User: The target is a cytoplasmic protein from an unclassified Mesotoga, or possibly one domain of it.

Target sequence: MERVTVTIEASMEGAVDSFLIRRHGDVESLKEAIVADDFERMGKIAEFMKNEGSCCGFDLISSLGAKLSFAASEKNRLAAEICVDILNWYMTRIRTEIFGEG

Starting minibinder: DRVREIAANYWRDLVEGVRNGDEELLRTAAYKFAKDVIEARGGGSEEAIEKMADQIVNAVELLMEFKPEIPGFPLSDLMNFLMNYINRQ

Structure prediction before any mutation:
């Protein structure tokens, strides 16, 4: 299983850990919203990801948020499912590497 | 997995079609992929084949949009996403 390494400064480790915990919760919420066809909830979660995802170097989360927000606004279930599949994959592969505090 | 075998036949053409903006290659590969899947499932209407082909095109385009943004994202994982999505349809 190949990891996706994200380098973060040591001073950011606690904030990044908290951020990732919340994004794992979002993956589960998004899975539930897809089952329920709840595009409004998908959109709310997606807008948060879009706006906050670049925190600590997780630009893909922002990109996925933008694409998911657009899919939700169009009620495009296919695009939403793909975005959530990619997010789930990413969240299970992230490995943080601490840099700078030597 | 029969969908995995079928996907492997067309994956190169799907990726090349998206990369080069070659709509004819992309749509032809997607149609053949969809037709082979539906035949493996016992057959279906032309409308069902065309619907699945559209799903394949849209899924590959989305997957290829994300590849450059993920350092080290292997192309084989993209095929697995497509395969898993089609298996759910």

All structures and binding outcomes here are computed predictions, not measurements.

The binder's Ala59, in helix 3, only grazes the target's Ile82. Should A59G bind worse than the starting design?

Advisor: Yes, it is predicted to bind worse, so the start remains the working design. The mutant has no reliably modelled binding position from which to read contacts. Glycine may destabilize the helix as well as remove a small nonpolar contact.

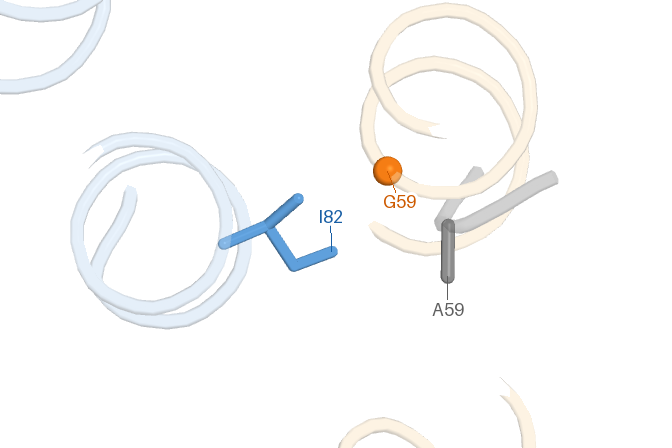
A59G beside target Ile82, with the old side chain in gray, the new in orange and target residues in blue. Dashes in these pictures mark polar contacts in a single prediction; only those that persist from model to model count as bonds in the text.

User: The binder's Gln55, also in helix 3, brushes target Leu78. Is Q55V a favorable mutation?

Advisor: It is predicted to be neutral and is not kept. Valine rests against Leu78, while binder Phe81 loses contact with target Ile86, so a gain and a loss may cancel.

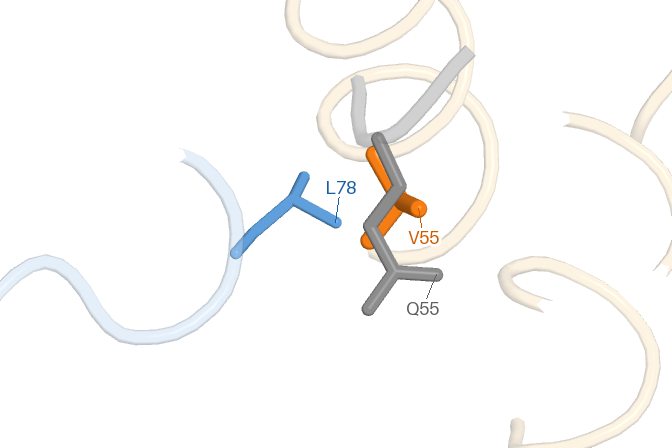
Q55V beside target Leu78.

User: Leu62 in binder helix 3 sits against target Ala79 and Ile82. True or false: L62H costs some binding.

Advisor: False; predicted binding is about the same, and Leu62 stays. Histidine keeps both contacts and adds target Leu78, though the salt bridge from binder Glu65 to target Lys67 disappears. Its ring seems an adequate substitute for leucine's bulk.

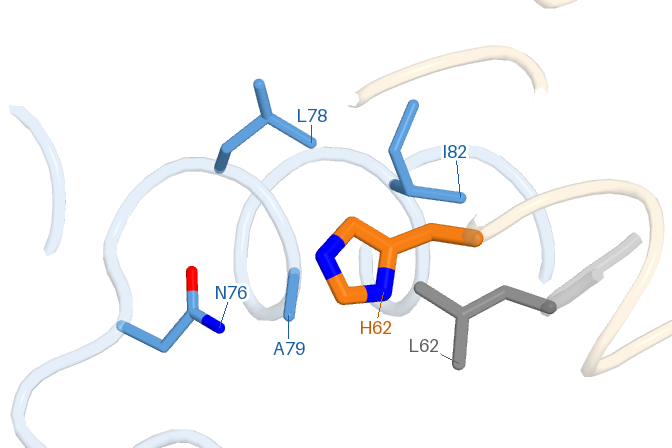
L62H with target Asn76, Leu78, Ala79 and Ile82.

User: Phe73, in the binder loop between helices 3 and 4, lies against target Trp89. Tell me if F73I compromises binding.

Advisor: It doesn't; it strengthens predicted binding, and F73I enters the working design. Isoleucine touches the same tryptophan, so the contacts alone don't explain the gain.

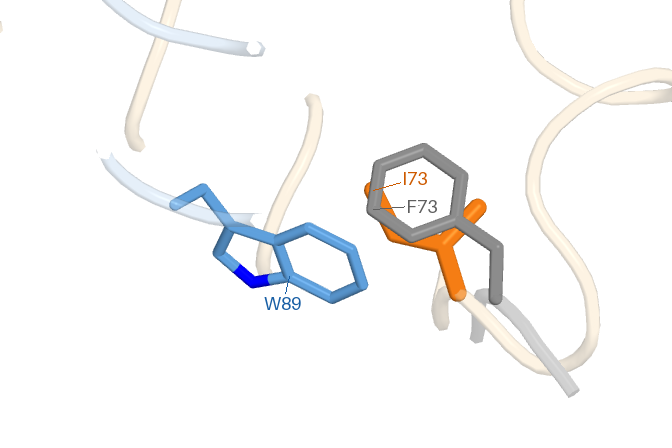
F73I beside target Trp89.

User: Binder Gln55 grazes target Leu78, and Phe81 in binder helix 4 meets target Asp85, Ile86 and Trp89. Does Q55D/F81I bind less or more avidly than the working design?

Advisor: Far more avidly, by prediction, and both mutations are carried forward. Asp55 settles against Leu78, while Ile81 keeps Asp85 and Ile86 but no longer reaches Trp89. The smaller side chain may fit the target helix more comfortably, but neither mutation can be credited alone.

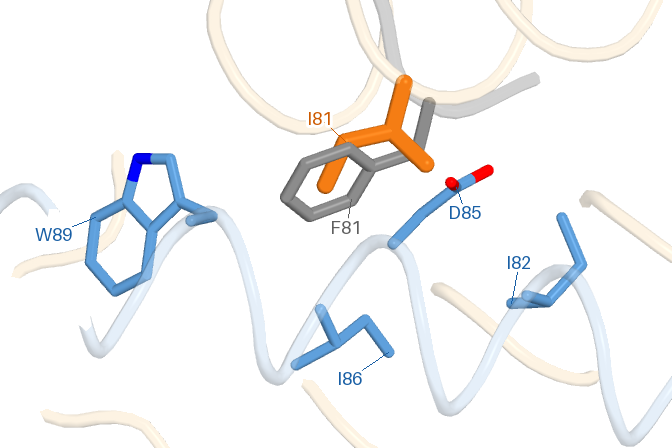
F81I with target Ile82, Asp85, Ile86 and Trp89.

User: Binder Ile73 contacts target Trp89. Should the reversal, I73F, bind worse than this new working design?

Advisor: No, it is expected to bind about the same, and Ile73 stays. Phenylalanine still meets Trp89, and binder Leu62 gains a contact with target Lys67. Isoleucine's earlier advantage apparently depends on the surrounding residues, perhaps on whether binder position 81 also presses against Trp89.

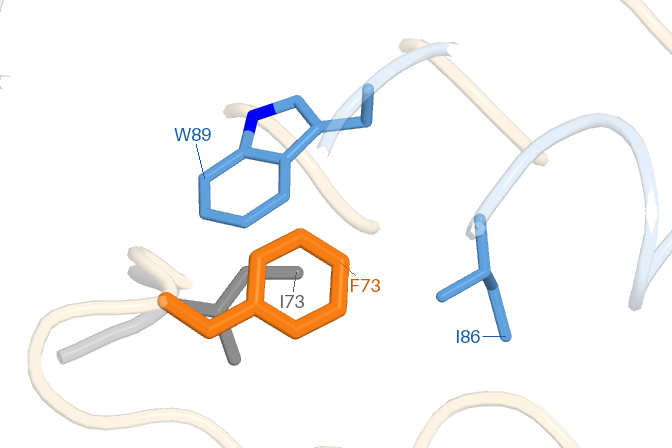
I73F with target Ile86 and Trp89.

User: Asn58 in binder helix 3 leans on target Leu78. Is N58F favorable for binding?

Advisor: No, the prediction is unfavorable, so Asn58 stays. Phenylalanine touches both Leu78 and Ala79 of the target, which doesn't account for the decline. A large nonpolar ring may simply suit this spot poorly.

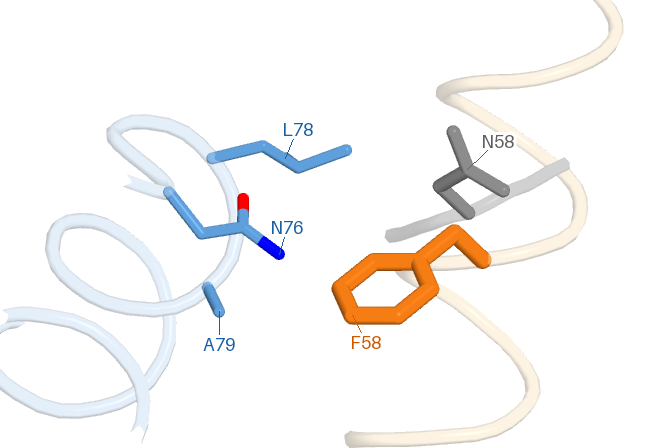
N58F with target Asn76, Leu78 and Ala79.

User: Binder Ile81 nestles against target Asp85 and Ile86. True or false: I81R sacrifices binding.

Advisor: True, the predicted loss is large, and Ile81 stays. Arginine forms a salt bridge with Asp85 but leaves Ile86. Elsewhere, binder Glu69 trades its hydrogen bond to target Ser63 for contact with Leu60, and binder Tyr85 gains a hydrogen bond to target Asp85. Binder Asn58 loses target Leu78, and binder Asp77 loses its hydrogen bond to target Trp89. A long, charged side chain in this partly nonpolar site probably shifts the whole interface.

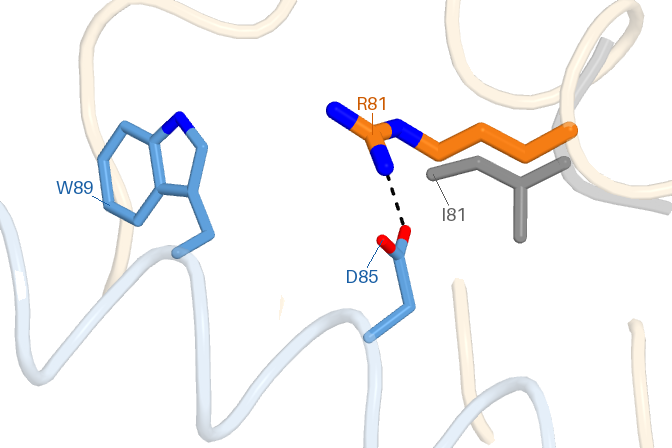
I81R with target Asp85 and Trp89, the old binder laid onto the new pose.

User: Binder Ile73 touches target Trp89, and Arg88 in binder helix 4 forms salt bridges with target Glu81 and Asp85. Tell me if I73F/R88G compromises binding.

Advisor: Yes, modelled binding is severely compromised, and the pair is dropped. Phe73 keeps Trp89, but Gly88 has no lasting contact. Binder Asn58 and Ile81 also lose target Leu78 and Ile86, respectively. Since I73F alone is neutral in this background, R88G is the likely cause, through lost charge pairing and perhaps a looser helix.

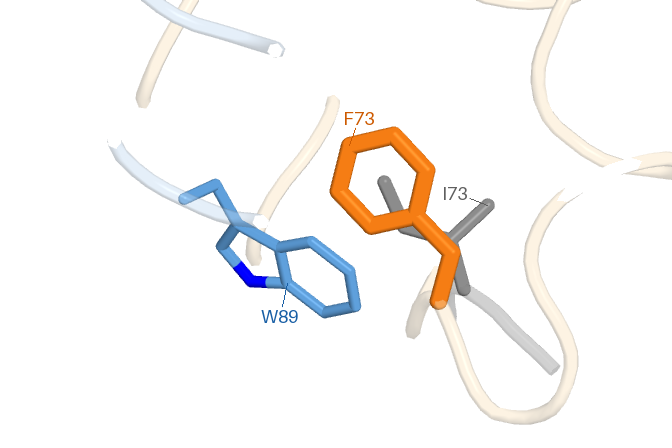
I73F beside target Trp89.

User: If tyrosine replaces that same salt-bridging arginine, does the R88Y design bind less or more avidly?

Advisor: Less avidly in the prediction, so Arg88 stays. Tyrosine finds no stable partner on the target. This suggests that bulk cannot stand in for a positive charge facing the two acidic residues.

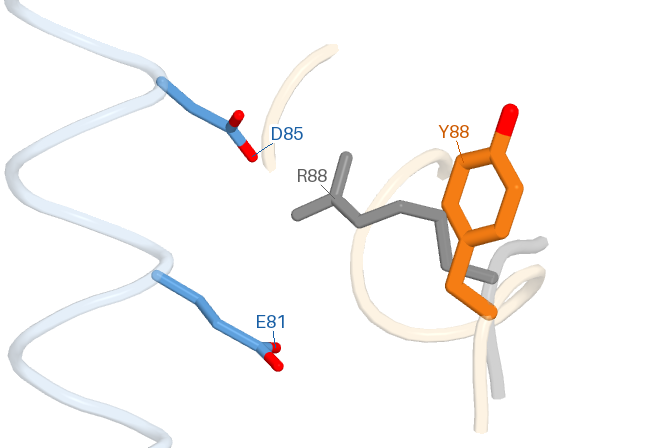
R88Y with target Glu81 and Asp85.

User: Back at binder Ile73, which rests on target Trp89, should I73L bind worse than the working design?

Advisor: No, computed binding is about the same, and Ile73 is retained. Leucine also lies against Trp89. In this background, the position seems to accept several sizeable hydrophobic side chains.

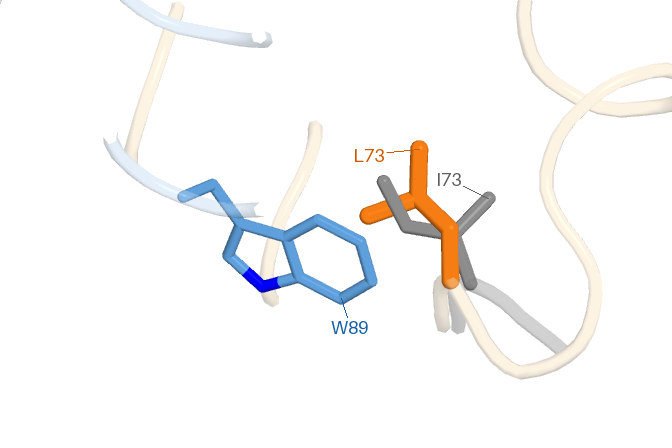
I73L beside target Trp89.

User: Glu69 in binder helix 3 hydrogen-bonds to target Ser63, and Tyr85 in binder helix 4 covers target Leu78, Glu81 and Ile82. Is E69Y/Y85L a favorable change?

Advisor: No, it is predicted to be unfavorable, and neither mutation is kept. Tyr69 loses the hydrogen bond and only skims target Leu60, while Leu85 retains all three neighbors. The missing bond, the smaller side chain at 85, or both could be responsible.

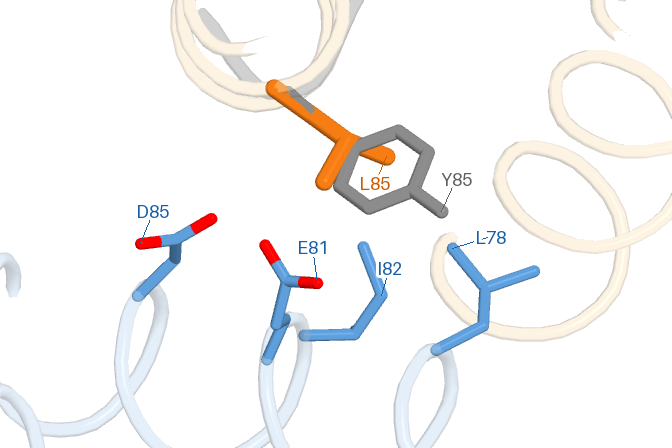
Y85L with target Leu78, Glu81, Ile82 and Asp85.

User: Phe66 in binder helix 3 sits among target Leu60, Leu64, Lys67 and Ile86, while binder Tyr85 meets target Leu78, Glu81 and Ile82. True or false: F66V/Y85H gives up some binding.

Advisor: True, predicted binding falls, and the working design is unchanged. Val66 reaches only Lys67 and Ile86. His85 keeps tyrosine's neighbors and hydrogen-bonds to target Glu81, but binder Arg88 loses its salt bridge to that residue. Valine may underfill its site and histidine may compete with the arginine, though the two effects cannot be separated.

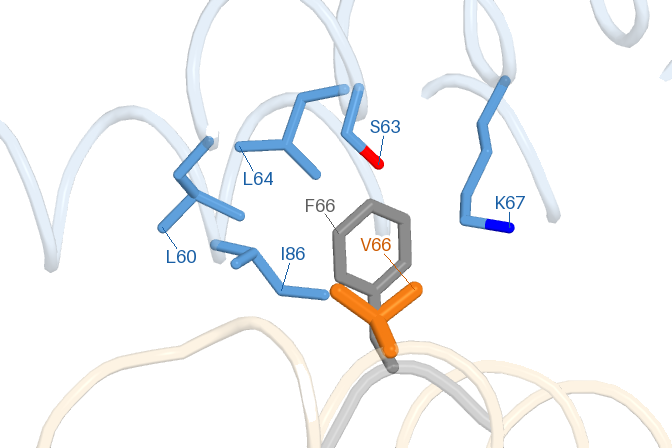
F66V with target Leu60, Ser63, Leu64, Lys67 and Ile86.

User: Binder Phe66 occupies that same site, and binder Ile81 contacts target Asp85 and Ile86. Tell me if F66Y/I81W compromises binding.

Advisor: Yes, it is predicted to bind far worse, so both are set aside. Tyr66 keeps phenylalanine's contacts and adds hydrogen bonds to the side chain and backbone of target Ser63. Trp81 touches only Asp85. Binder Glu69 and Asp77 lose their hydrogen bonds to target Ser63 and Trp89, and binder Ile70 parts from target Leu60. The hydroxyl may displace Glu69, or tryptophan may wedge the helices apart; neither is tested alone.

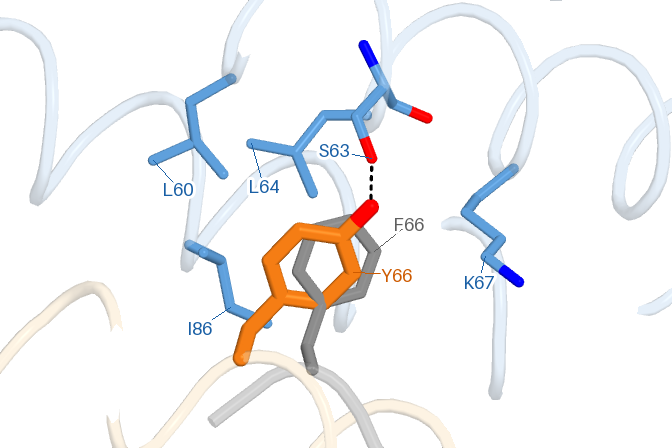
F66Y with target Leu60, Ser63, Leu64, Lys67 and Ile86.

User: Gly72 in the binder loop has no consistent contact with the target. Does G72Q bind less or more avidly than the working design?

Advisor: More avidly, according to the prediction, and G72Q is carried forward. Glutamine reaches Val4 on a target strand, probably extending the interface to a surface that glycine, with no side chain, leaves unused.

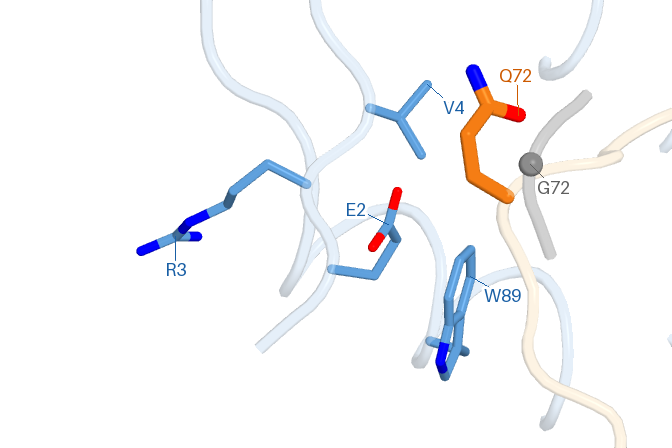
G72Q with target Glu2, Arg3, Val4 and Trp89.

User: Asp77 in binder helix 4 rests against target Trp89, hydrogen-bonds to it and forms a salt bridge with target Arg93. Should D77W bind worse than the updated working design?

Advisor: Yes, it is expected to bind far worse, and Asp77 stays. Tryptophan still touches Trp89 but makes neither polar interaction. Binder Asp55 and Asn58 also lose target Leu78, and binder Ala59 loses target Ile82, suggesting that the bulky ring tilts helix 3 away.

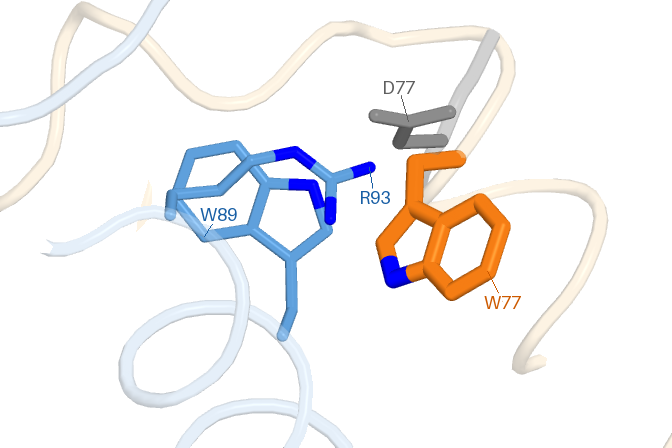
D77W with target Trp89 and Arg93.

User: Binder Asn58 lies against target Leu78. Is N58E a favorable mutation?

Advisor: It is neither favorable nor harmful in the prediction, so Asn58 remains. Glutamate keeps Leu78 and adds a hydrogen bond to target Asn76. That bond may do little more than replace bonds to water.

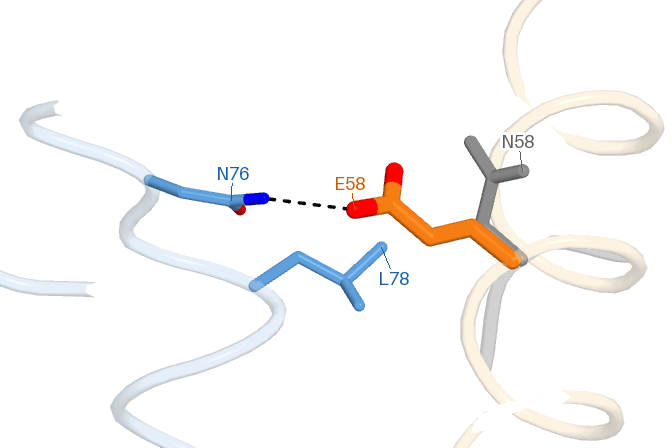
N58E with target Asn76 and Leu78.

User: Which design ranks best overall?

Advisor: The one carrying Q55D/G72Q/F73I/F81I. It is predicted to bind far better than the start, and its interface is modelled with confidence.

Its sequence: DRVREIAANYWRDLVEGVRNGDEELLRTAAYKFAKDVIEARGGGSEEAIEKMADDIVNAVELLMEFKPEIPQIPLSDLMNILMNYINRQ

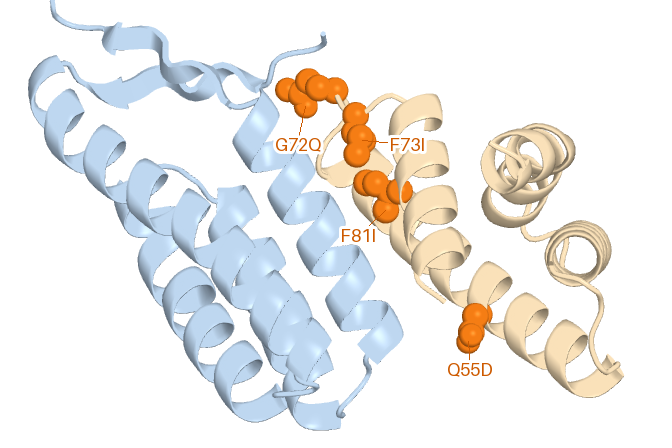
The whole final complex, with the target in pale blue, the binder in pale orange and the side chains of Q55D/G72Q/F73I/F81I as orange spheres.

User: What does this target want from a binder?

Advisor: The predictions favor a hydrophobic face on helices 3 and 4. Binder Ala59, Leu62, Leu63 and Tyr85 gather around target Ile82, while binder Phe66 spans target Leu64, Lys67 and Ile86. At binder position 81, facing target Asp85 and Ile86, the best designs have a compact, nonpolar isoleucine, though its gain is shared with Asp55. In the loop, binder Ile70 and a hydrophobic residue at 73 cover target Trp89, and binder Gln72 reaches target Val4.

They also favor matched charges around that face: binder Asp77 for target Arg93 and neighboring Trp89, and binder Arg88 for target Glu81 and Asp85. Binder Glu69 supplies a hydrogen bond to target Ser63. There is some latitude near target Leu78, where valine at binder position 55, glutamate at 58 and histidine at 62 are each tolerated.

The predictions argue against glycine at binder position 59, phenylalanine at 58, tryptophan at 77, arginine at 81 and losing the positive charge at 88. They also disfavor the pairs E69Y/Y85L, F66V/Y85H and F66Y/I81W. An added salt bridge or hydrogen bond brings no predicted gain here when existing contacts are lost along with it.